Client: What is the target?

Consultant: It is a VOC family protein from Actinomycetota, possibly a single domain of it.

Client: The target sequence: MPEQPATISYIELPATELKDTKSFYTAVFGWSWVDYGPNYAAFAGAGIDGGFNTEATPATPHESGAESSNGPFVLFAANDLGAMERKIRDAGGEIVSGPYAYPGGNRFHFRDPSGNILGVYKSG

My starting antibody Fv: VH: QVQLVQSGAEVKKPGSSVKVSCKASGYIFRLFQIHWVRQAPGQGLEWMGVITIKNGKTDYNQRFKGRVTITADESTSTAYMELSSLRSEDTAVYYCARANTFSGDADYWGQGTLVTVSS VL: DIVMTQTPLSLSVTPGQPASISCRSSRSLVNSEGVTLLHWYLQKPGQSPQLLIYKVSMRDIGVPDRFSGSGSGTDFTLKISRVEAEDVGVYYCSQSLEYPITFGQGTKLEIK

Predicted structure:
């Protein structure tokens, strides 16, 4: 078989503590987990494989919050941004910007328990 | 559904202590702060202190001069505020409030606990 | 301590008319990340305070869009585009930049 084009197949995010991270992402997105020792937890149910690593440092926004992040944003699709916003806040996350409109739909950005900045969008 | 349910009203004598409880439900308790705010009759809001649940760290309003102690029990999802050496001017409604640990905005408040200090 | 000063302290408004409440802080409320930590609460008669707007302009979920917040640095405004009977109560601004957390004196909104 010919070589297929490479695709994004795994995303790793930093975490300060696995227990809090798993609680947050389970409550907000319903993910399940596999632990690989005390410093790594892999998640499932996100549409792409990934994990959290306590030996990595969370990216810190330099300027006006989520849109000034120094790295790639992970964006989660949702059907109801208001409901997702409430879930994130009730799980201990912080809404750092939005919701606001853009050509692809509407989105907001949030900070998870480890300080990572991520987003939620609804396609328009 | 997020709820903060506080203990019932109390009548206390000057010089005694009161301990108000705040039972939290419907959210991940350890990922938030609990603040205590009081309101004397006909007056505004006065911040007393805070506990960050996950690490037990507290900060207090210095105007209470060490009379306030805030604690929490993760196993019961309950925060407590104890005010000692009560005076008549401590008569107030005492509220607990859940706050975001990053931004400190308080989005859910308990129903309030009236503490009356009278001789 | 950061002093929060509200004006007016009392406001009487005909239903359907706009209302505006000013809040001024004694120091900038911008943190090291560029976030402004100014919040607005409403205490309806006989009720606990409720969050209306956080971080200057972000409405809490369920807060009607006739409420809006604006401002920067030390000067902030809460506006109600069309006052309704349910808006009666005392409005407080608050800062969460530094402990102790401080509130404005409150602005009592009444219906004429």
């Amino acid at each position: 078989m010919p070589e297929q084009p490479a695709t994004i197949s795994y995303i790793e995010l930093p975490a300060t503590e696995l227990k809090d991270t798993k609680s947050f992402y389970t409550a907000v997105f319903g993910w399940s987990w596999v632990d690989y020792g005390p410093n790594y937890a892999a998640f499932a149910g996100a549409g792409i494989d990934g994990g959290f690593n306590t030996e990595a440092t969370p990216a810190t926004p330099h300027e006006s919050g989520a849109e000034s992040s120094n790295g790639p944003f992970v964006l989660f699709a949702a059907n109801d941004l208001g409901a997702m916003e409430r879930k994130i806040r009730d799980a201990g996350g912080e809404i750092v910007s939005g919701p606001y409109a853009y050509p692809g739909g509407n989105r907001f950005h949030f900070r998870d328990p480890s300080g990572n900045i991520l987003g939620v969008y609804k396609s328009g | 559904q997020v709820q903060l349910v506080q203990s019932g009203a109390e009548v206390k004598k000057p010089g005694s202590s009161v301990k108000v409880s705040c039972k939290a439900s419907g959210y991940i308790f350890r990922l938030f702060q609990i603040h205590w705010v009081r309101q004397a009759p006909g007056q505004g809001l006065e911040w007393m202190g805070v506990i960050t649940i996950k690490n037990g760290k507290t900060d207090y309003n210095q105007r209470f001069k060490g009379r306030v102690t805030i604690t929490a029990d993760e196993s019961t999802s309950t925060a407590y505020m104890e005010l000692s050496s009560l005076r008549s001017e401590d008569t107030a409604v005492y509220y607990c409030a859940r706050a975001n640990t990053f931004s400190g905005d308080a989005d859910y408040w308990g129903q309030g606990t009236l503490v009356t200090v009278s001789s | 301590d950061i002093v929060m000063t509200q004006t007016p302290l009392s406001l009487s408004v005909t239903p359907g008319q706009p209302a505006s409440i000013s809040c001024r802080s004694s120091r900038s409320l911008v943190n090291s990340e560029g976030v402004t930590l100014l919040h607005w609460y409403l205490q309806k008669p006989g009720q606990s305070p409720q969050l209306l707007i956080y971080k200057v302009s972000m409405r809490d979920i369920g807060v009607p869009d006739r409420f809006s917040g604006s401002g920067s640095g030390t000067d902030f405004t809460l506006k109600i585009s069309r006052v309704e009977a349910e808006d009666v109560g005392v409005y407080y601004c608050s800062q969460s930049l530094e402990y102790p957390i401080t509130f404005g004196q409150g602005t009592k909104l009444e219906i004429k």

Where is the site?

Consultant: It spans two helical patches of the target, around Asp20 and from Glu85 to Ala91, and strands carrying Glu94 and Arg111. Numbering is sequential along each chain. All structures and outcomes here are computed predictions, plausible but unverified.

Client: The first candidate pairs heavy Phe102Tyr with light Tyr54Lys. The CDR-H3 phenylalanine rests against target Glu94, Arg111, Asp112 and Pro113; the framework tyrosine hydrogen-bonds to target Glu85 and touches Arg89. Is binding predicted to stay intact?

Consultant: No, it is predicted to suffer, and no reliable pose emerges. Lysine might be repelled by target Arg89, or the added hydroxyl might crowd its neighbours, but the effects cannot be separated. The start remains the working design.

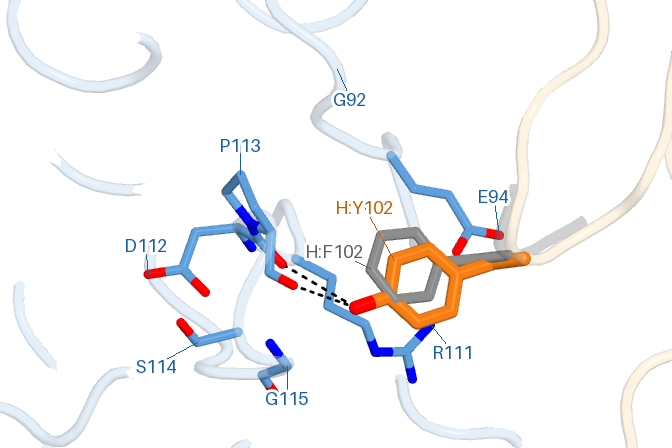
Heavy Phe102Tyr near target Glu94, Arg111 and Pro113, with the old side chain gray, the new one orange and target residues blue. Here and below, any dashes link polar atoms that lie close in one sampled model; the text goes by what most predictions agree on, which may be fewer bonds.

Client: Heavy Phe32, in CDR-H1, lies against target Asp90, Ala91 and Gly92. What would you expect from Phe32Pro?

Consultant: Expect much weaker binding, probably. The model cannot place this candidate with confidence. Proline lacks a backbone NH and restricts the chain, so it may distort the loop.

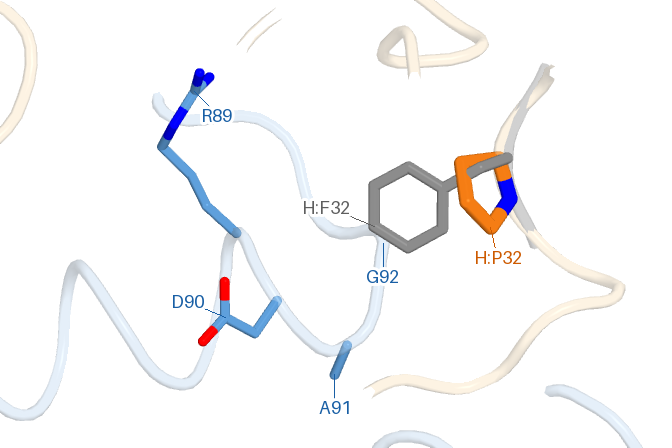
Heavy Phe32Pro with target Asp90, Ala91 and Gly92.

Client: Light Lys55, in CDR-L2, forms a salt bridge with target Glu94 and a hydrogen bond to the Ile95 backbone. Could you check whether Lys55Asn gives a stronger predicted partner?

Consultant: No, a weaker one in the model. Asparagine hydrogen-bonds to target Glu94, but the charge pairing and backbone bond disappear. Lysine's charge and reach both seem useful.

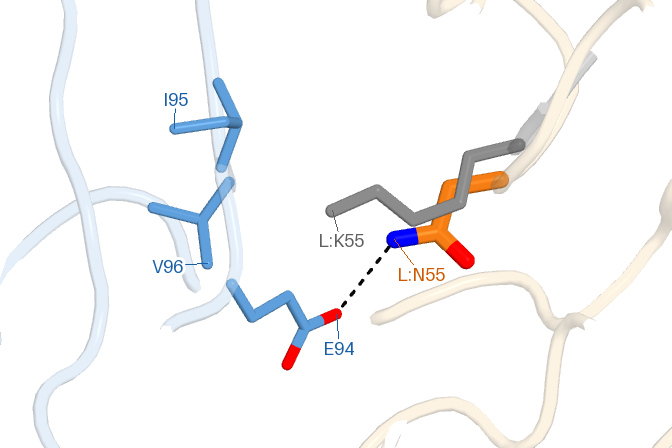
Light Lys55Asn with target Glu94, Ile95 and Val96.

Client: Heavy Arg30, in CDR-H1, makes salt bridges with target Glu17 and Asp20, though it sits near the like-charged Lys19. Does Arg30Gly weaken predicted binding?

Consultant: Yes, it is predicted to be far weaker, with no dependable pose. Losing the salt bridges presumably outweighs any relief from repulsion, and glycine may also loosen the loop.

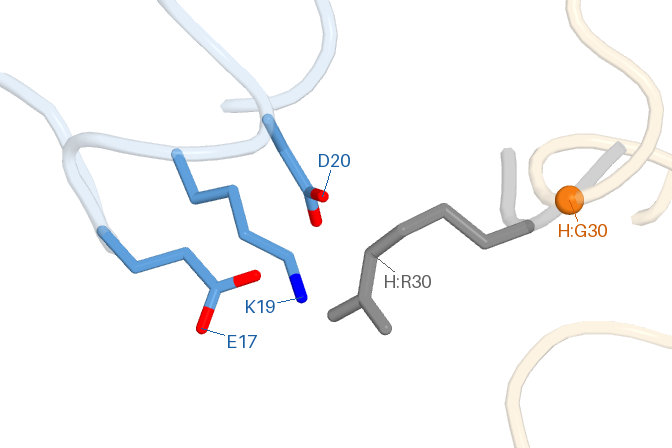
Heavy Arg30Gly with target Glu17, Lys19 and Asp20.

Client: Back to heavy Phe32, against target Asp90 through Gly92. Is Phe32Gln better, worse or the same as the working design?

Consultant: Better, by prediction, so it becomes the working design. Glutamine still touches target Gly92 and hydrogen-bonds to the backbone of Arg89 and Asp90. Heavy Tyr27 now meets target Asp90, and heavy Ile28 bonds to it backbone to backbone, although heavy Arg30 loses target Glu17. A slimmer side chain may let the loop settle against the helix end.

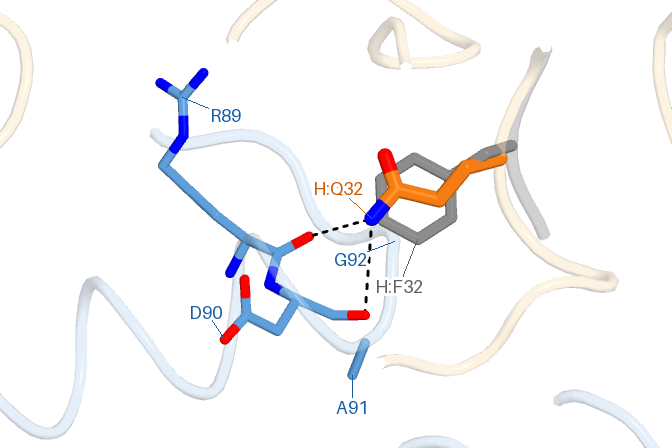
Heavy Phe32Gln with target Arg89 through Gly92.

Client: Heavy Arg98, at the base of CDR-H3, forms a salt bridge with target Asp90. Does Arg98Tyr preserve modelled binding?

Consultant: No, it severely impairs predicted binding, and the pose becomes uncertain. A neutral, rigid ring cannot replace that charge pair and may fit poorly beneath the loop.

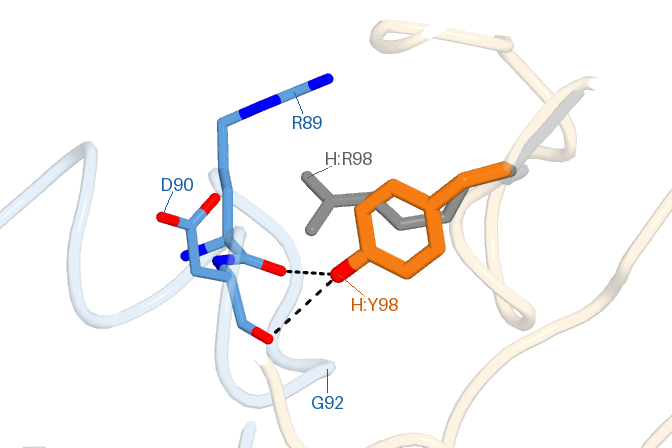
Heavy Arg98Tyr with target Arg89, Asp90 and Gly92.

Client: What would you expect from light Leu29Val and Val35Thr in CDR-L1, plus Ser96Thr and Leu97Asn in CDR-L3? Only Val35 reaches the target, grazing Gly65.

Consultant: Expect stronger binding, probably, and all four enter the working design. None of the new residues holds a lasting target contact, but heavy Asn100 now leans on target Glu94 and heavy Phe102 gains contact with target Asp112. The effect may be indirect, through CDR-H3 positioning, and no single mutation can be credited.

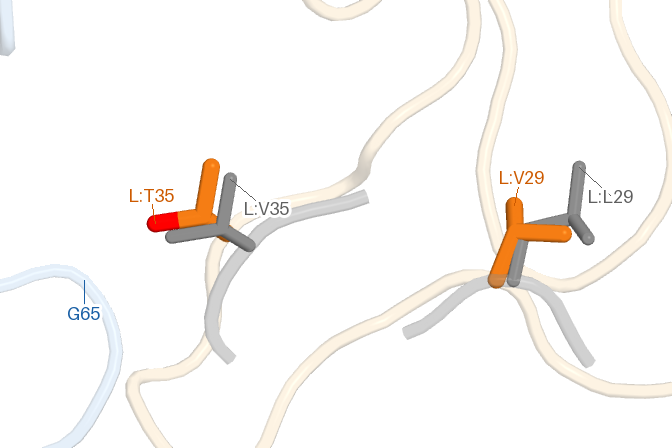
Light Val35Thr and Leu29Val with target Gly65.

Client: Next come heavy Arg98Lys, Asn100Phe and Asp107Asn, with light Glu33Asp. Heavy Arg98 pairs with target Asp90, heavy Asn100 touches target Glu94 and bonds to the Gly93 backbone, and heavy Asp107 pairs with target Arg89. Light Glu33 pairs with target Arg111 and shares a backbone bond with Gly65. Is this a stronger predicted partner?

Consultant: No, a far weaker one by prediction, without a trustworthy pose. Shortening or neutralising salt-bridge partners while adding a bulky ring may disturb too much, though the culprit is unclear.

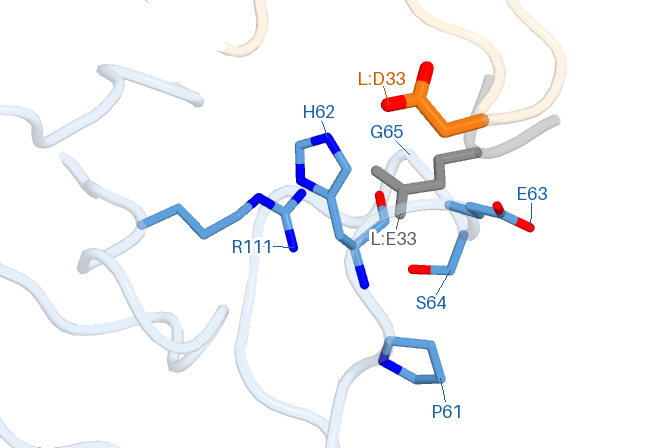
Light Glu33Asp with target Pro61, Gly65 and Arg111.

Client: Heavy Asn100 meets target Gly93 and Glu94, while light Ile61 rests on target Glu85 and Arg86. Do heavy Asn100Gly and light Ile61Leu weaken predicted binding?

Consultant: Yes, the model makes it weaker. Leucine keeps isoleucine's contacts, but glycine holds none, and heavy Gln32 loses its contact with target Gly92. That suggests glycine is the costlier mutation, though neither appears alone.

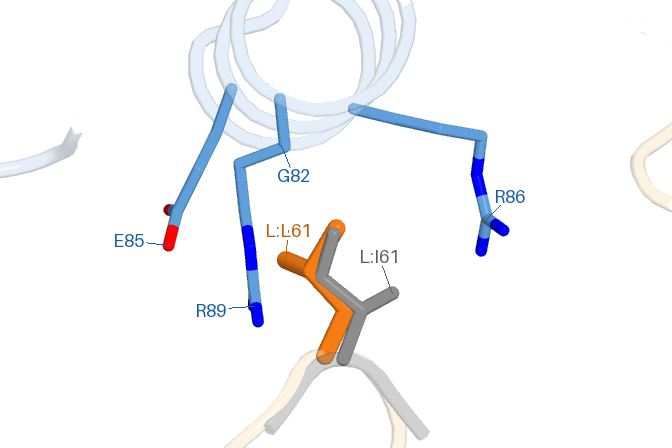
Light Ile61Leu with target Glu85, Arg86 and Arg89.

Client: Consider heavy Arg30Asn, Lys54Arg, Arg98His and Ser103Tyr. Arg30 pairs with target Asp20, Lys54 in CDR-H2 with target Glu17 and Asp20, and Arg98 with target Asp90; Ser103 brushes target Glu94. Better, worse or the same?

Consultant: Far worse in the prediction, which settles on no convincing pose. Asparagine and a mostly neutral histidine give up positive charges facing target aspartates. That fits the earlier losses at heavy 30 and 98, but the other mutations may contribute.

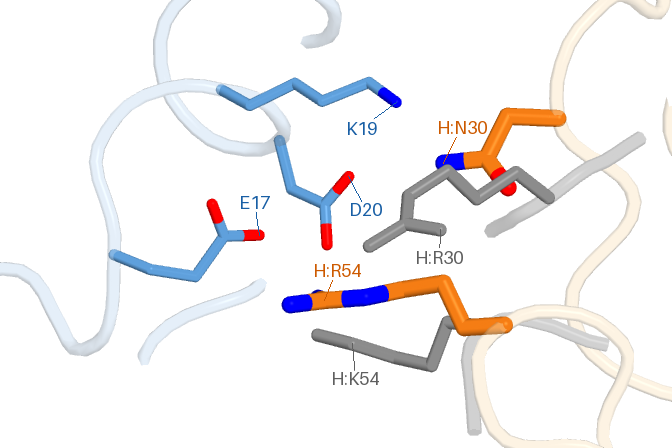
Heavy Arg30Asn and Lys54Arg, overlaid on the earlier design's pose, with target Glu17, Lys19 and Asp20.

Client: Neither heavy Ala106 in CDR-H3 nor light Ile101 in CDR-L3 keeps contact with the target. Do heavy Ala106Pro and light Ile101Val leave modelled binding intact?

Consultant: Yes, and they are predicted to improve it, so both join the working design. Neither new residue engages the target. Heavy Asp107 and light Tyr54 lose packing against target Arg89, and heavy Arg98 moves near that like charge, so contacts don't explain the gain. Proline might stiffen CDR-H3 usefully.

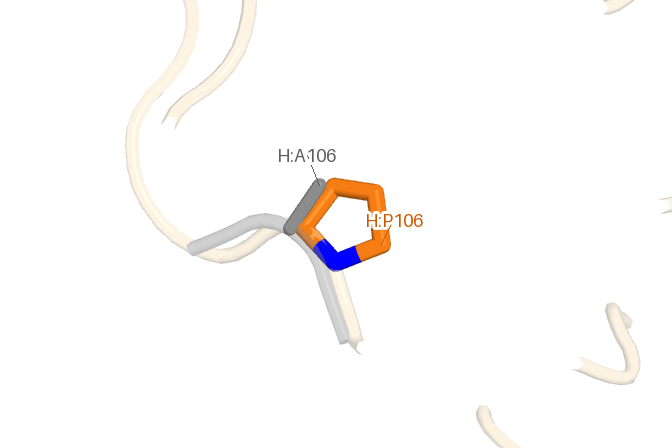
Heavy Ala106Pro, with no target residue close enough to draw.

Client: Heavy Tyr27, in CDR-H1, sits against target Asp90. What would you expect from Tyr27Asn?

Consultant: Expect weaker binding, likely. Asparagine hardly reaches target Asp90. Heavy Val2 and Tyr108 pick up that residue, and heavy Arg98 bonds to the target Arg89 backbone, but heavy Ile28, Gln32 and Asn100 each lose a hydrogen bond to the target backbone. The ring probably helps seat the loop.

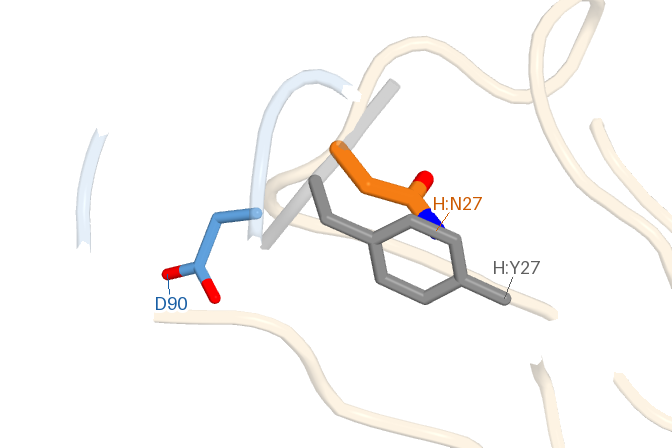
Heavy Tyr27Asn with target Asp90.

Client: Heavy Gln32 touches target Gly92 and bonds to the backbone of Arg89 and Asp90. Would Gln32Leu give a stronger predicted partner?

Consultant: Yes, a stronger one in the model, and it becomes the working design. Leucine keeps only the target Gly92 contact, and heavy Asn100 loses its bond to target Gly93. However, light Tyr54 now rests on target Ile95, and light Lys55 lies against target Glu94. Since leucine beats glutamine, which beats phenylalanine, medium size seems to matter more than hydrogen bonding.

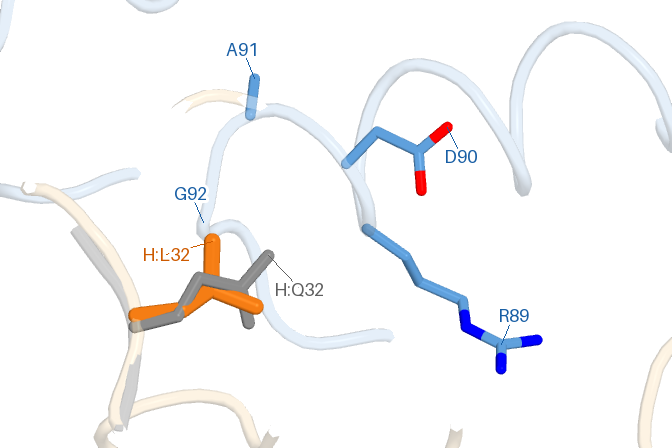
Heavy Gln32Leu with target Arg89 through Gly92.

Client: With light Tyr54 resting on target Ile95, does Tyr54His weaken predicted binding?

Consultant: No, predicted binding is about unchanged, and the working design keeps tyrosine. Histidine only skims target Ile95, and light Lys55 loses its packing against target Glu94. Those contacts apparently add little, and a smaller ring suffices.

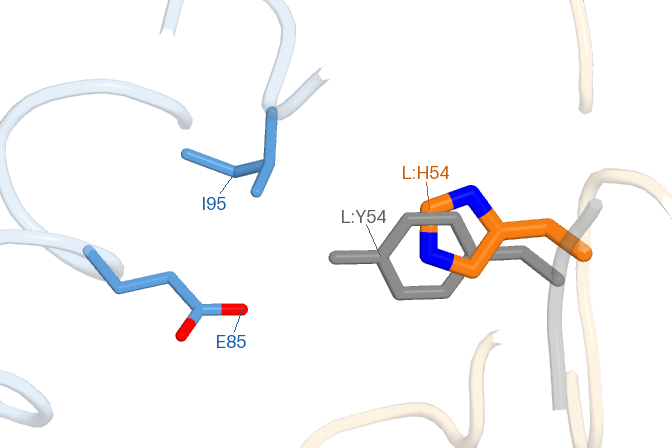
Light Tyr54His with target Glu85 and Ile95.

Client: How do heavy Phe102Arg, Gly104Arg and Pro106Ala with light Asn97Leu compare? Only Phe102 steadily touches the target, at Glu94, Arg111, Asp112, Pro113 and Gly115.

Consultant: Worse, according to the prediction. Heavy Arg102 retains only target Glu94 and Arg111, whose charge it shares, and the other new residues stay clear of the target. Heavy Asn100 trades target Glu94 for its Gly93 bond, and light Tyr54 leaves target Ile95. Lost packing and repulsion are plausible causes, but the candidate also reverses two adopted mutations.

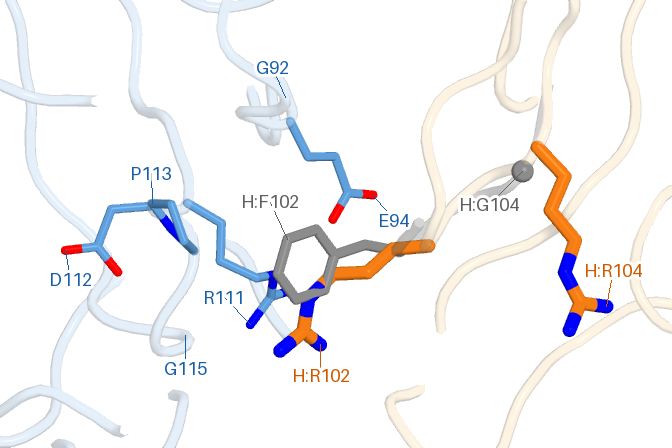
Heavy Phe102Arg and Gly104Arg with target Glu94, Arg111 and Pro113.

Client: Which design comes out best overall?

Consultant: The one carrying heavy Phe32Leu and Ala106Pro with light Leu29Val, Val35Thr, Ser96Thr, Leu97Asn and Ile101Val. It is predicted to bind far better than the start, with a confidently modelled interface.

Its sequence: VH: QVQLVQSGAEVKKPGSSVKVSCKASGYIFRLLQIHWVRQAPGQGLEWMGVITIKNGKTDYNQRFKGRVTITADESTSTAYMELSSLRSEDTAVYYCARANTFSGDPDYWGQGTLVTVSS VL: DIVMTQTPLSLSVTPGQPASISCRSSRSVVNSEGTTLLHWYLQKPGQSPQLLIYKVSMRDIGVPDRFSGSGSGTDFTLKISRVEAEDVGVYYCSQTNEYPVTFGQGTKLEIK

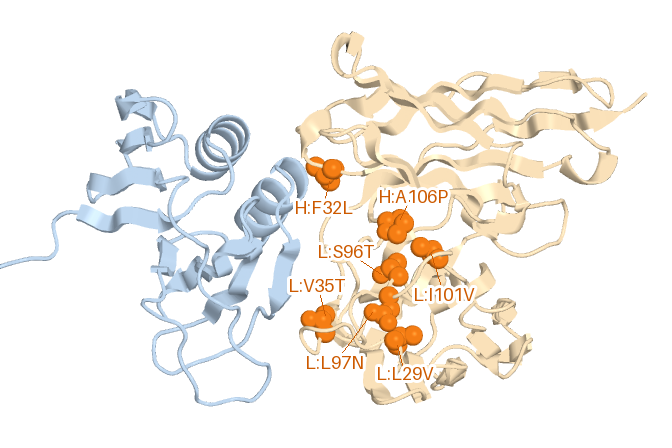
The final complex, with the target pale blue, the binder pale orange and side chains that differ from the start as orange spheres.

Client: So what does this target want from a binder?

Consultant: The predictions favor matched charges: heavy Arg30 facing target Asp20, heavy Arg98 facing target Asp90, and light Lys55 facing target Glu94. The best design also pairs heavy Lys54 with target Asp20, heavy Asp107 and light Asp60 with target Arg89, and light Glu33 with target Arg111, though none is varied alone.

For packing, they favor a large ring at heavy 27 against target Asp90, a medium nonpolar side chain at heavy 32 against target Gly92 and, less certainly, phenylalanine at heavy 102 against target Arg111 through Pro113. Light 54 accepts tyrosine or histidine, and loop residues outside the interface can help indirectly. The predictions argue against proline at heavy 32, against stripping the charge from heavy 30, heavy 98 or light 55, and tentatively against glycine at heavy 100 or new positive charges beside the target's arginines.